The target is a lysozyme, with the sequence: MMRISEKGITLIKEFEGCSLTAYPDPGTGGDPWTIGYGWTHSVDGKPVKPGMMIDEATAERLLNTGLVGYENDVSRLVKVKLTQGQFDALVSFAYNLGARTLSSSTLLRKLNAGDYAGAADEFLRWNKAGGKVLNGLTRRREAERALFLS

The starting design is a 64-residue minibinder: MEEEILEAFRRLGDRYEVKFYESVIKAARESASGGKVSPEVIERILVFYANRFLRPLEEEIKKL

This is the structural model for those sequences.
Amino acid sequence: MMRISEKGITLIKEFEGCSLTAYPDPGTGGDPWTIGYGWTHSVDGKPVKPGMMIDEATAERLLNTGLVGYENDVSRLVKVKLTQGQFDALVSFAYNLGARTLSSSTLLRKLNAGDYAGAADEFLRWNKAGGKVLNGLTRRREAERALFLS
Amino acid sequence: MEEEILEAFRRLGDRYEVKFYESVIKAARESASGGKVSPEVIERILVFYANRFLRPLEEEIKKL
């Protein structure tokens, strides 16, 4: 079973950012609370809640733990051989946009048909929030495409 | 030096733009008002990310 490489982890960290203190959903003013690299699940058996603090080593442990599911999802969904860079890019994509999004994407269809170049270009289409192209999403997709082609 | 600071601004600004839009969209989806988000909630989200933007920027500047 493939595992994401350090290059893939570094890419995810760059675009997610990290918080060592719990913070609330700013839309609700409360739940769900987030810590680390977008982590909203239990931390050592305790739910994320006001006042929780972790160190960088814990934030990285949580990220690596959370990536296992996405690694498994990519391995399950992809029916063709992958390079390490291709795997890393797909895990990053699934982490950001969801495995369900990957599952239904033209990207995955092209990839499973052996069209690696076409699949790489499909990353670039996933750069919108609420119908608006955002520079941060374009930048993220470009980095993922570059990793896919590396 | 100056180029490194401008790059940090751009990276942080792009990240917070994404998080702001994603948070407003999430709030709209979860809204009891059928996809509408009050100005008060939008302001809360904006202030939240402005505060998070300033802290990471100060830390990036210290690295230079």

The site combines helical and loop segments of the target. The binder's first helix runs past target residues E14 to E16 and along the stretch from A129 to R139, while its second helix lies against the target loop from Y23 to G29. All structures and binding outcomes described here come from prediction, and none has been measured. Each variant is built on the best design so far, the incumbent, and compared with it.

When E22M is introduced into the first helix, the predicted complex is far weaker. The glutamate only grazes target L137, and with methionine the binder has no reliable placement. So slight a contact does not explain the loss, though the position may need a polar group. The starting design stays.

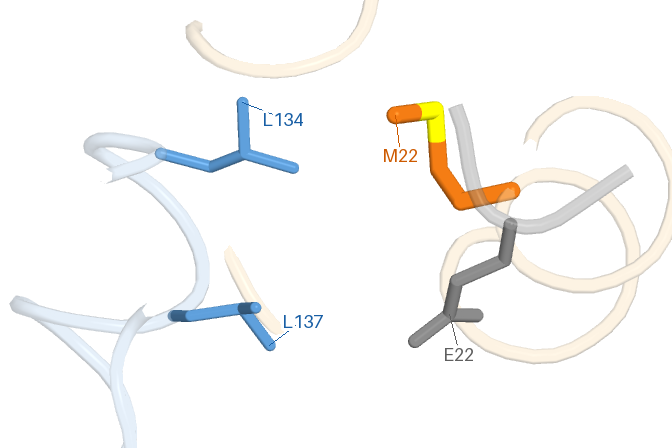
E22M laid onto the earlier design's pose near target L134 and L137, with the old side chain gray, the new one orange and target residues blue. In every panel, a dashed line is a polar contact in that particular model; the text goes by what most predictions agree on, which may be fewer bonds.

Computed against the incumbent, V41I with P56D is positive for binding, and both second-helix swaps are carried forward. Isoleucine rests on target G27 as valine does, and position 56 makes no lasting contact in either form. Removing a proline may steady the helix, but the contacts do not show which swap helps.

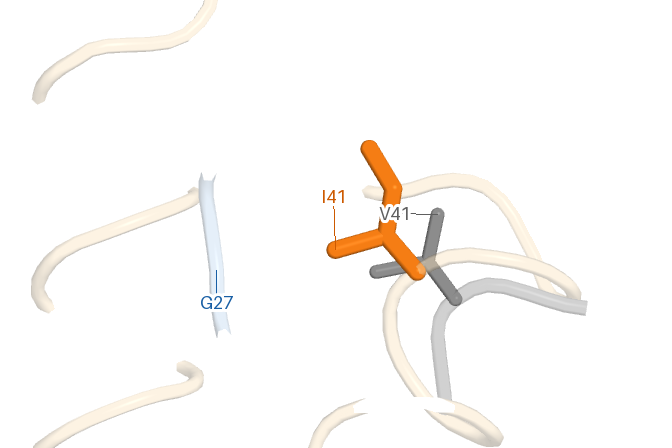
V41I beside target G27.

The model gives E17V greatly impaired binding. This first-helix glutamate lies against target L134, and although valine might seem a natural partner for a leucine, no dependable pose is found. The variant is dropped.

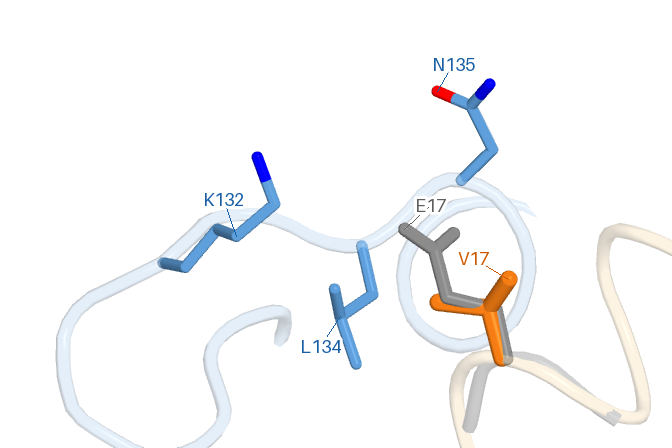
E17V laid onto the earlier design's pose, with target K132, L134 and N135.

With E17D in place, the predicted complex is again far weaker and has no settled pose. Aspartate keeps the charge but is one methylene shorter, which suggests that reach toward target L134 matters and charge alone is insufficient. Binder E17 stays.

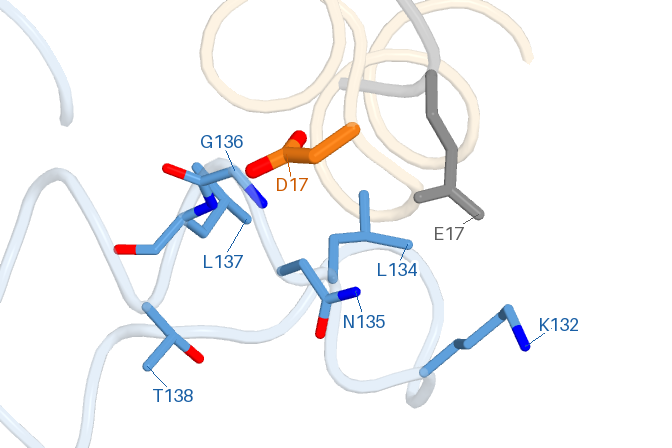
E17D laid onto the earlier design's pose, with target K132 and L134 to T138.

For E17H with F48M, the computed outcome is strongly negative, and the pair is rejected. The incumbent sets E17 against target L134 and the second helix's F48 against target Y23 and P26, whereas the variant cannot be placed with confidence. Either swap could be responsible, though the failures of valine and aspartate cast suspicion on position 17.

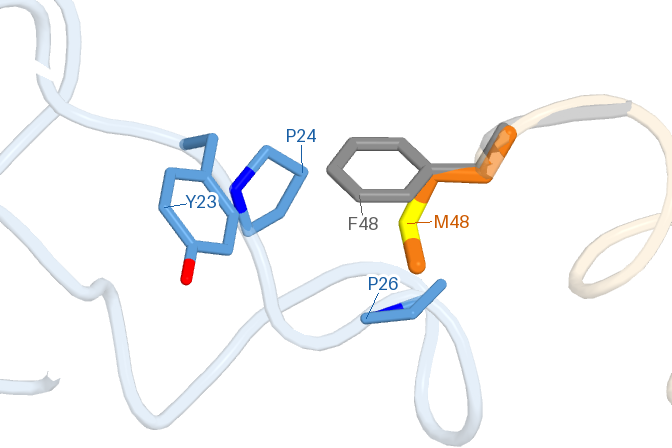
F48M laid onto the earlier design's pose, with target Y23, P24 and P26.

Modelling I25D yields improved binding, and this variant becomes the incumbent. On the first helix, isoleucine leans on target A129, whereas aspartate forms a hydrogen bond with the backbone of target G130. A glycine offers little surface to a hydrophobic group but leaves its backbone accessible, which probably favors a short polar partner. Binder Y21 also gains contact with target A129, and binder R10 with target R139.

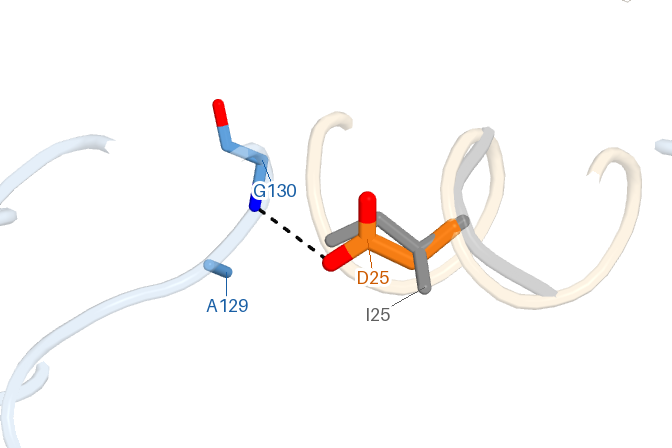
I25D beside target A129 and G130.

When D25I and L46F are introduced, the predicted complex is weaker. Isoleucine returns to target A129 and G130 without the hydrogen bond, the newly gained contacts of binder Y21 and R10 disappear, and binder K19 loses a salt bridge to target E16. Position 46, on the second helix, has no steady contact either way, so undoing the aspartate is the likelier cause. Neither swap is kept.

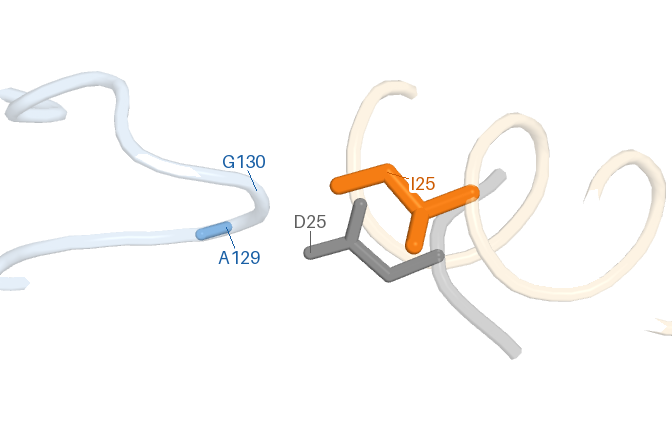
D25I beside target A129 and G130.

Set against the incumbent, E43K with R55N computes as essentially flat for binding. On the second helix, position 43 holds no contact with either charge, and asparagine at 55 gives up only the arginine's glancing touch on target C18 and S19. Little at the interface changes, and the incumbent stands.

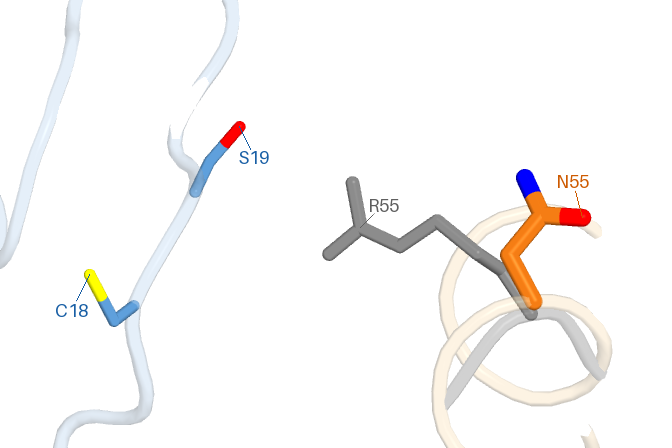
R55N near target C18 and S19.

The prediction for R10Q with D14E is roughly unaltered binding, so the pair is not adopted. Both first-helix positions face target R139. Glutamine removes an awkward pairing of positive charges but also most of the contact. Glutamate keeps the salt bridge to R139 while leaving target N135 and G136. Either acid appears able to serve, although opposing effects could be cancelling.

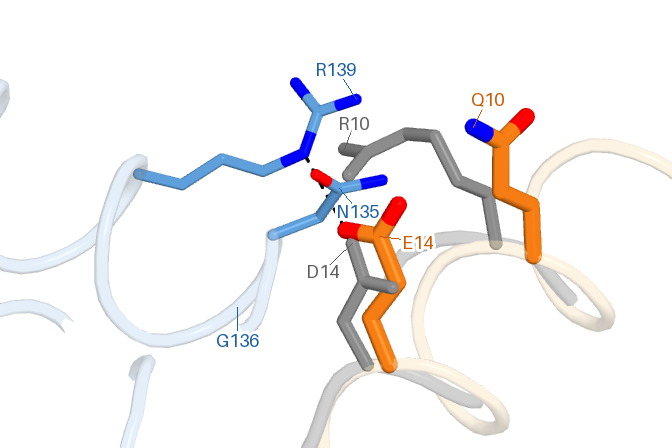
D14E and R10Q with target N135, G136 and R139.

With F48W introduced, the modelled complex is about as tight as before. Tryptophan lies on target Y23 and P26 just as phenylalanine does. Tyrosine and proline rings both pair well with aromatic faces, and the larger ring seems to add nothing. Binder F48 stays.

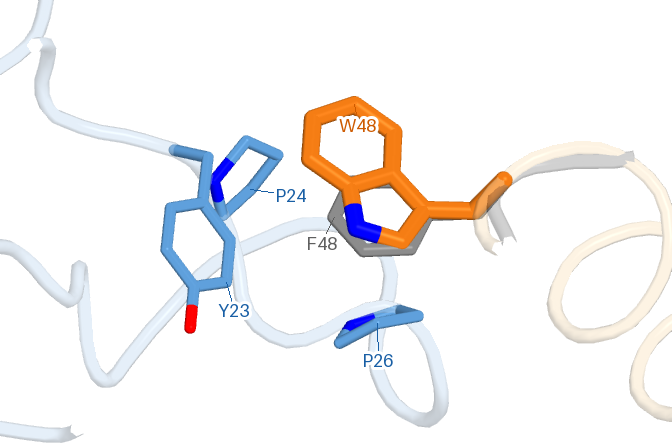
F48W with target Y23, P24 and P26.

The computed effect of D14P with Y21N is strongly negative for binding. Proline forfeits the salt bridge to target R139 and may distort the first helix. Asparagine, further along that helix, reaches only target L134, where the tyrosine also covers A129 and K132. Both losses are plausible causes and cannot be separated. The pair is discarded.

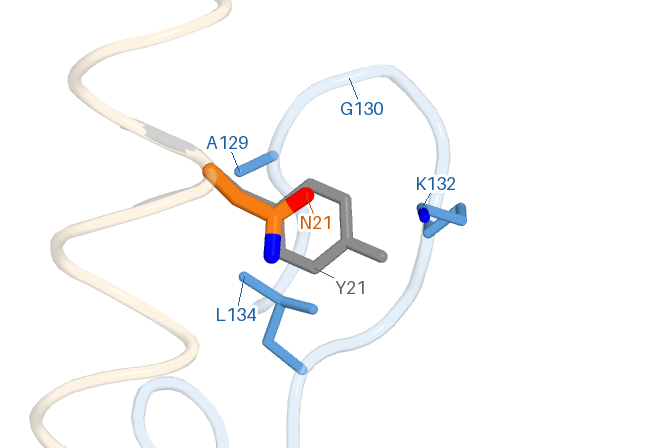
Y21N with target A129, G130, K132 and L134.

For R55Q, the model returns little change in binding. Glutamine, like asparagine, loses the faint contact with target C18 and S19, which implies that the arginine contributes little in this design. The incumbent is retained.

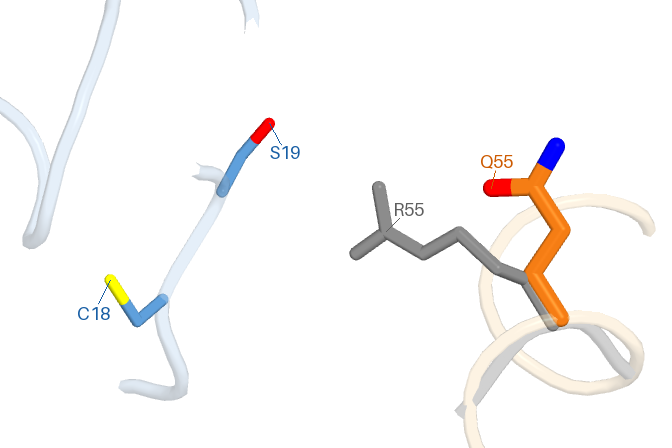
R55Q near target C18 and S19.

When D14L and R15L enter together, the predicted complex is weaker, and neither is kept. Leucine at 14 still touches target N135 and R139 but cannot form a salt bridge. Leucine at 15 meets target F15 in place of the arginine's hydrogen bond to the target E14 backbone and its contact with G17. Binder E17 also slips off target L134. Hydrophobic contact seems a poor substitute for the polar bonds at this end of the first helix.

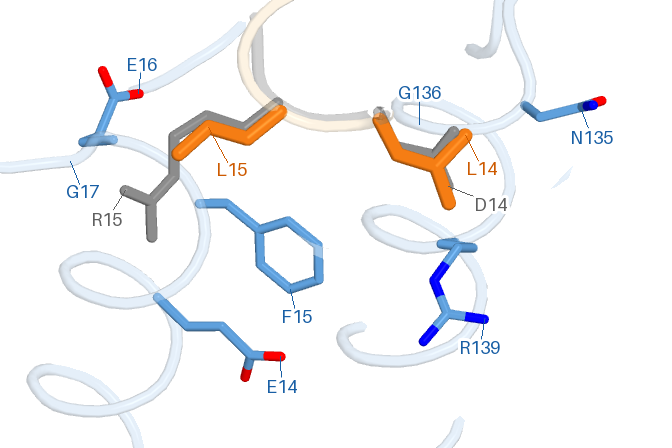
R15L and D14L with target E14 to G17, N135, G136 and R139.

Relative to the incumbent, D25S with R44Y is computed to be negative for binding. Serine preserves the hydrogen bond to target G130. On the second helix, however, the arginine's bonds to the backbone of target P26, G27 and T28 give way to a tyrosine that merely rests on P26. Arginine is well suited to engaging a loop's exposed carbonyls, so its removal is the more probable cause. Both swaps are set aside.

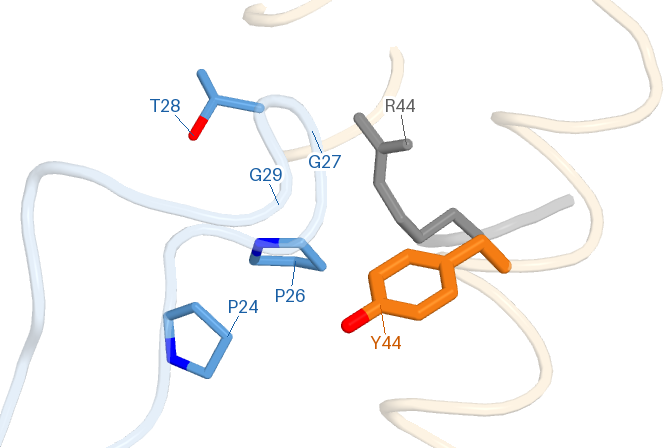
R44Y with target P24 and P26 to G29.

The model reports improved binding for I41V with I45L, making this the new incumbent. The restored valine only brushes target G27, and leucine keeps target P26 while releasing G27. Elsewhere, binder R55 gains a hydrogen bond to the target C18 backbone, while binder K19 loses one to target E16 and binder Y49 leaves P26. The second helix may be seated better, but the contacts offer no clear explanation, and the credit belongs to the pair.

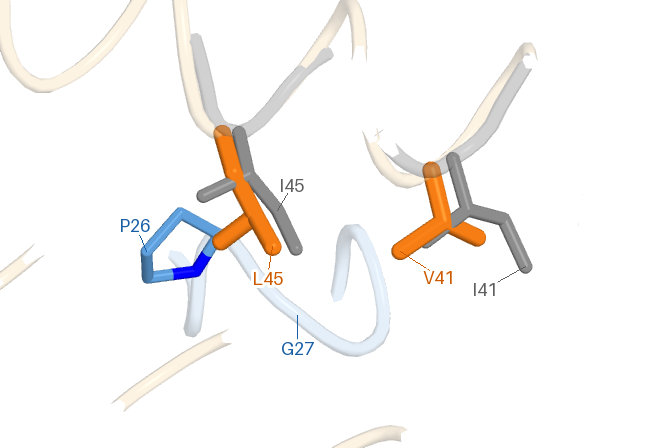
I45L and I41V beside target P26 and G27.

Introducing D25R makes the predicted complex far weaker, so the aspartate stays. Arginine lies against target A129 and loses the hydrogen bond to G130, and a new salt bridge between binder E7 and target R139 does not compensate. As with isoleucine, contact with A129 seems no replacement for the backbone bond, and the added length and reversed charge may worsen the fit.

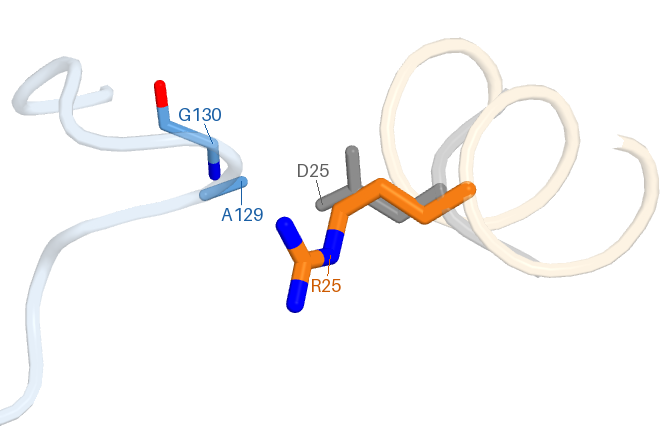
D25R beside target A129 and G130.

In computation, K26E is about level with the incumbent and is not adopted. The first-helix lysine forms a salt bridge with the target's D25, whereas glutamate finds no stable partner. Binder Y21 meanwhile gains a hydrogen bond to target K132. The salt bridge is either of little value or offset by that gain.

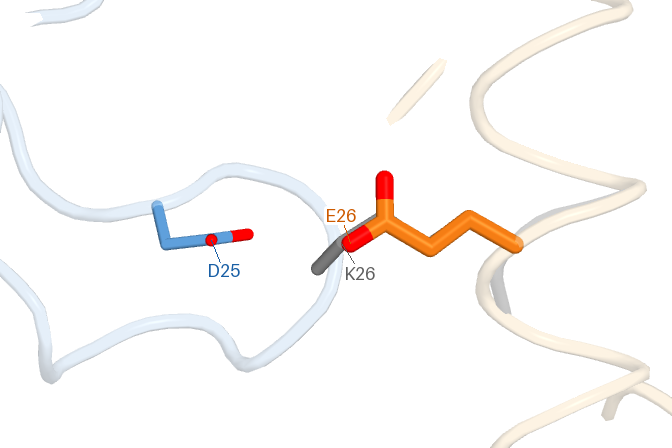
K26E near the target's D25.

Modelled binding for V18L with V41I is severely impaired, and the pair is rejected. The first helix's V18 fits against target L134, G136 and L137; leucine keeps both leucines but loses the glycine. Binder R15 and K19 lose their packing against target E16, and binder R44 its bond to target T28. Position 41 only skims target G27 either way, and isoleucine there has served in earlier incumbents, so excess bulk at 18 is the likelier problem.

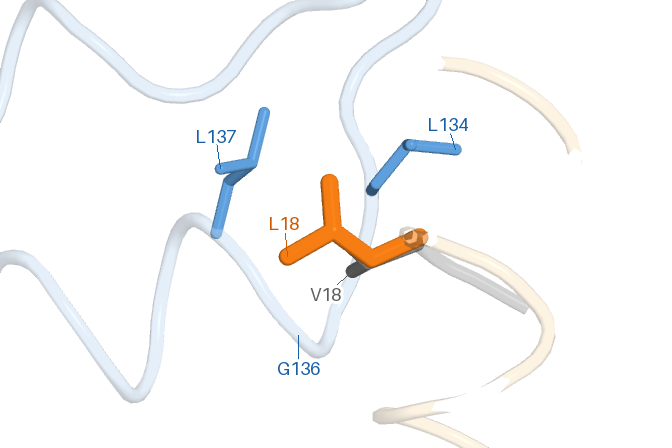
V18L with target L134, G136 and L137.

When R15P and E22R are introduced, the predicted complex is far weaker, and the incumbent stands. Proline abandons the arginine's bond to the target E14 backbone and its contacts with E16 and G17, scarcely reaching target F15, and it may also kink the helix. Binder E22 by now forms a hydrogen bond with target N96, while arginine bonds to that residue's backbone. Either swap could account for the loss.

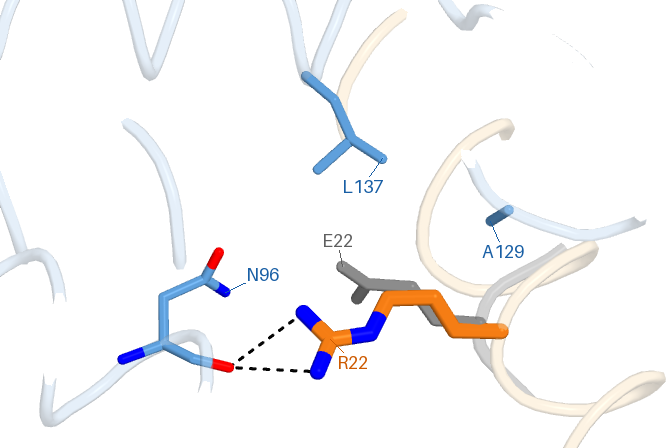
E22R with target N96, A129 and L137.

The best design overall carries I25D, I45L and P56D, with position 41 back at valine. It is predicted to bind far better than the starting design, with a confidently modelled interface, and its sequence is: MEEEILEAFRRLGDRYEVKFYESVDKAARESASGGKVSPEVIERLLVFYANRFLRDLEEEIKKL

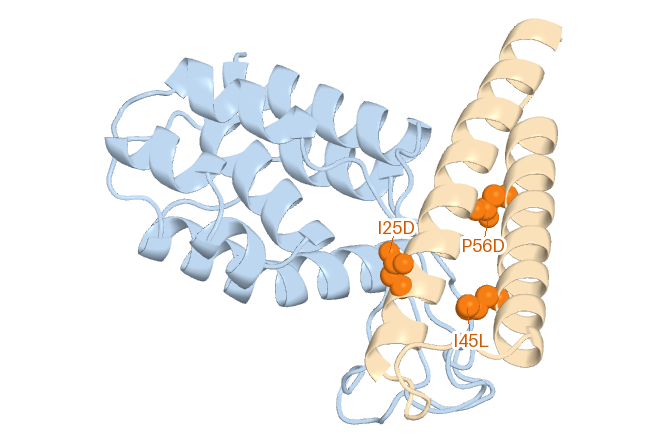
The whole final complex, with the target pale blue, the binder pale orange and the side chains that differ from the start as orange spheres.

For this target, the predictions favor a first helix that combines close packing with well-placed polar groups. Swaps tested alone support glutamate at binder position 17 against target L134, glutamate at 22 near target N96, and aspartate at 25 bonding to the target G130 backbone. Paired swaps suggest, less firmly, an acid at 14 for target R139, arginine at 15 for the target E14 backbone, a compact valine at 18 against target L134, G136 and L137, and tyrosine at 21 across target A129, K132 and L134.

On the second helix, the predictions favor arginine at 44 for the backbone of target P26 to T28 and an aromatic ring at 48 over target Y23 and P26. Leucine at 45 and aspartate at 56 are each favored only as part of a pair. Binder positions 10, 26, 43 and 55 appear tolerant in the designs where they are varied. The predictions weigh against shortening E17, methionine at 22, isoleucine or arginine at 25, and probably extra bulk at 18, proline at 14 or 15, and trading the polar bonds at 14, 15 or 44 for packing alone.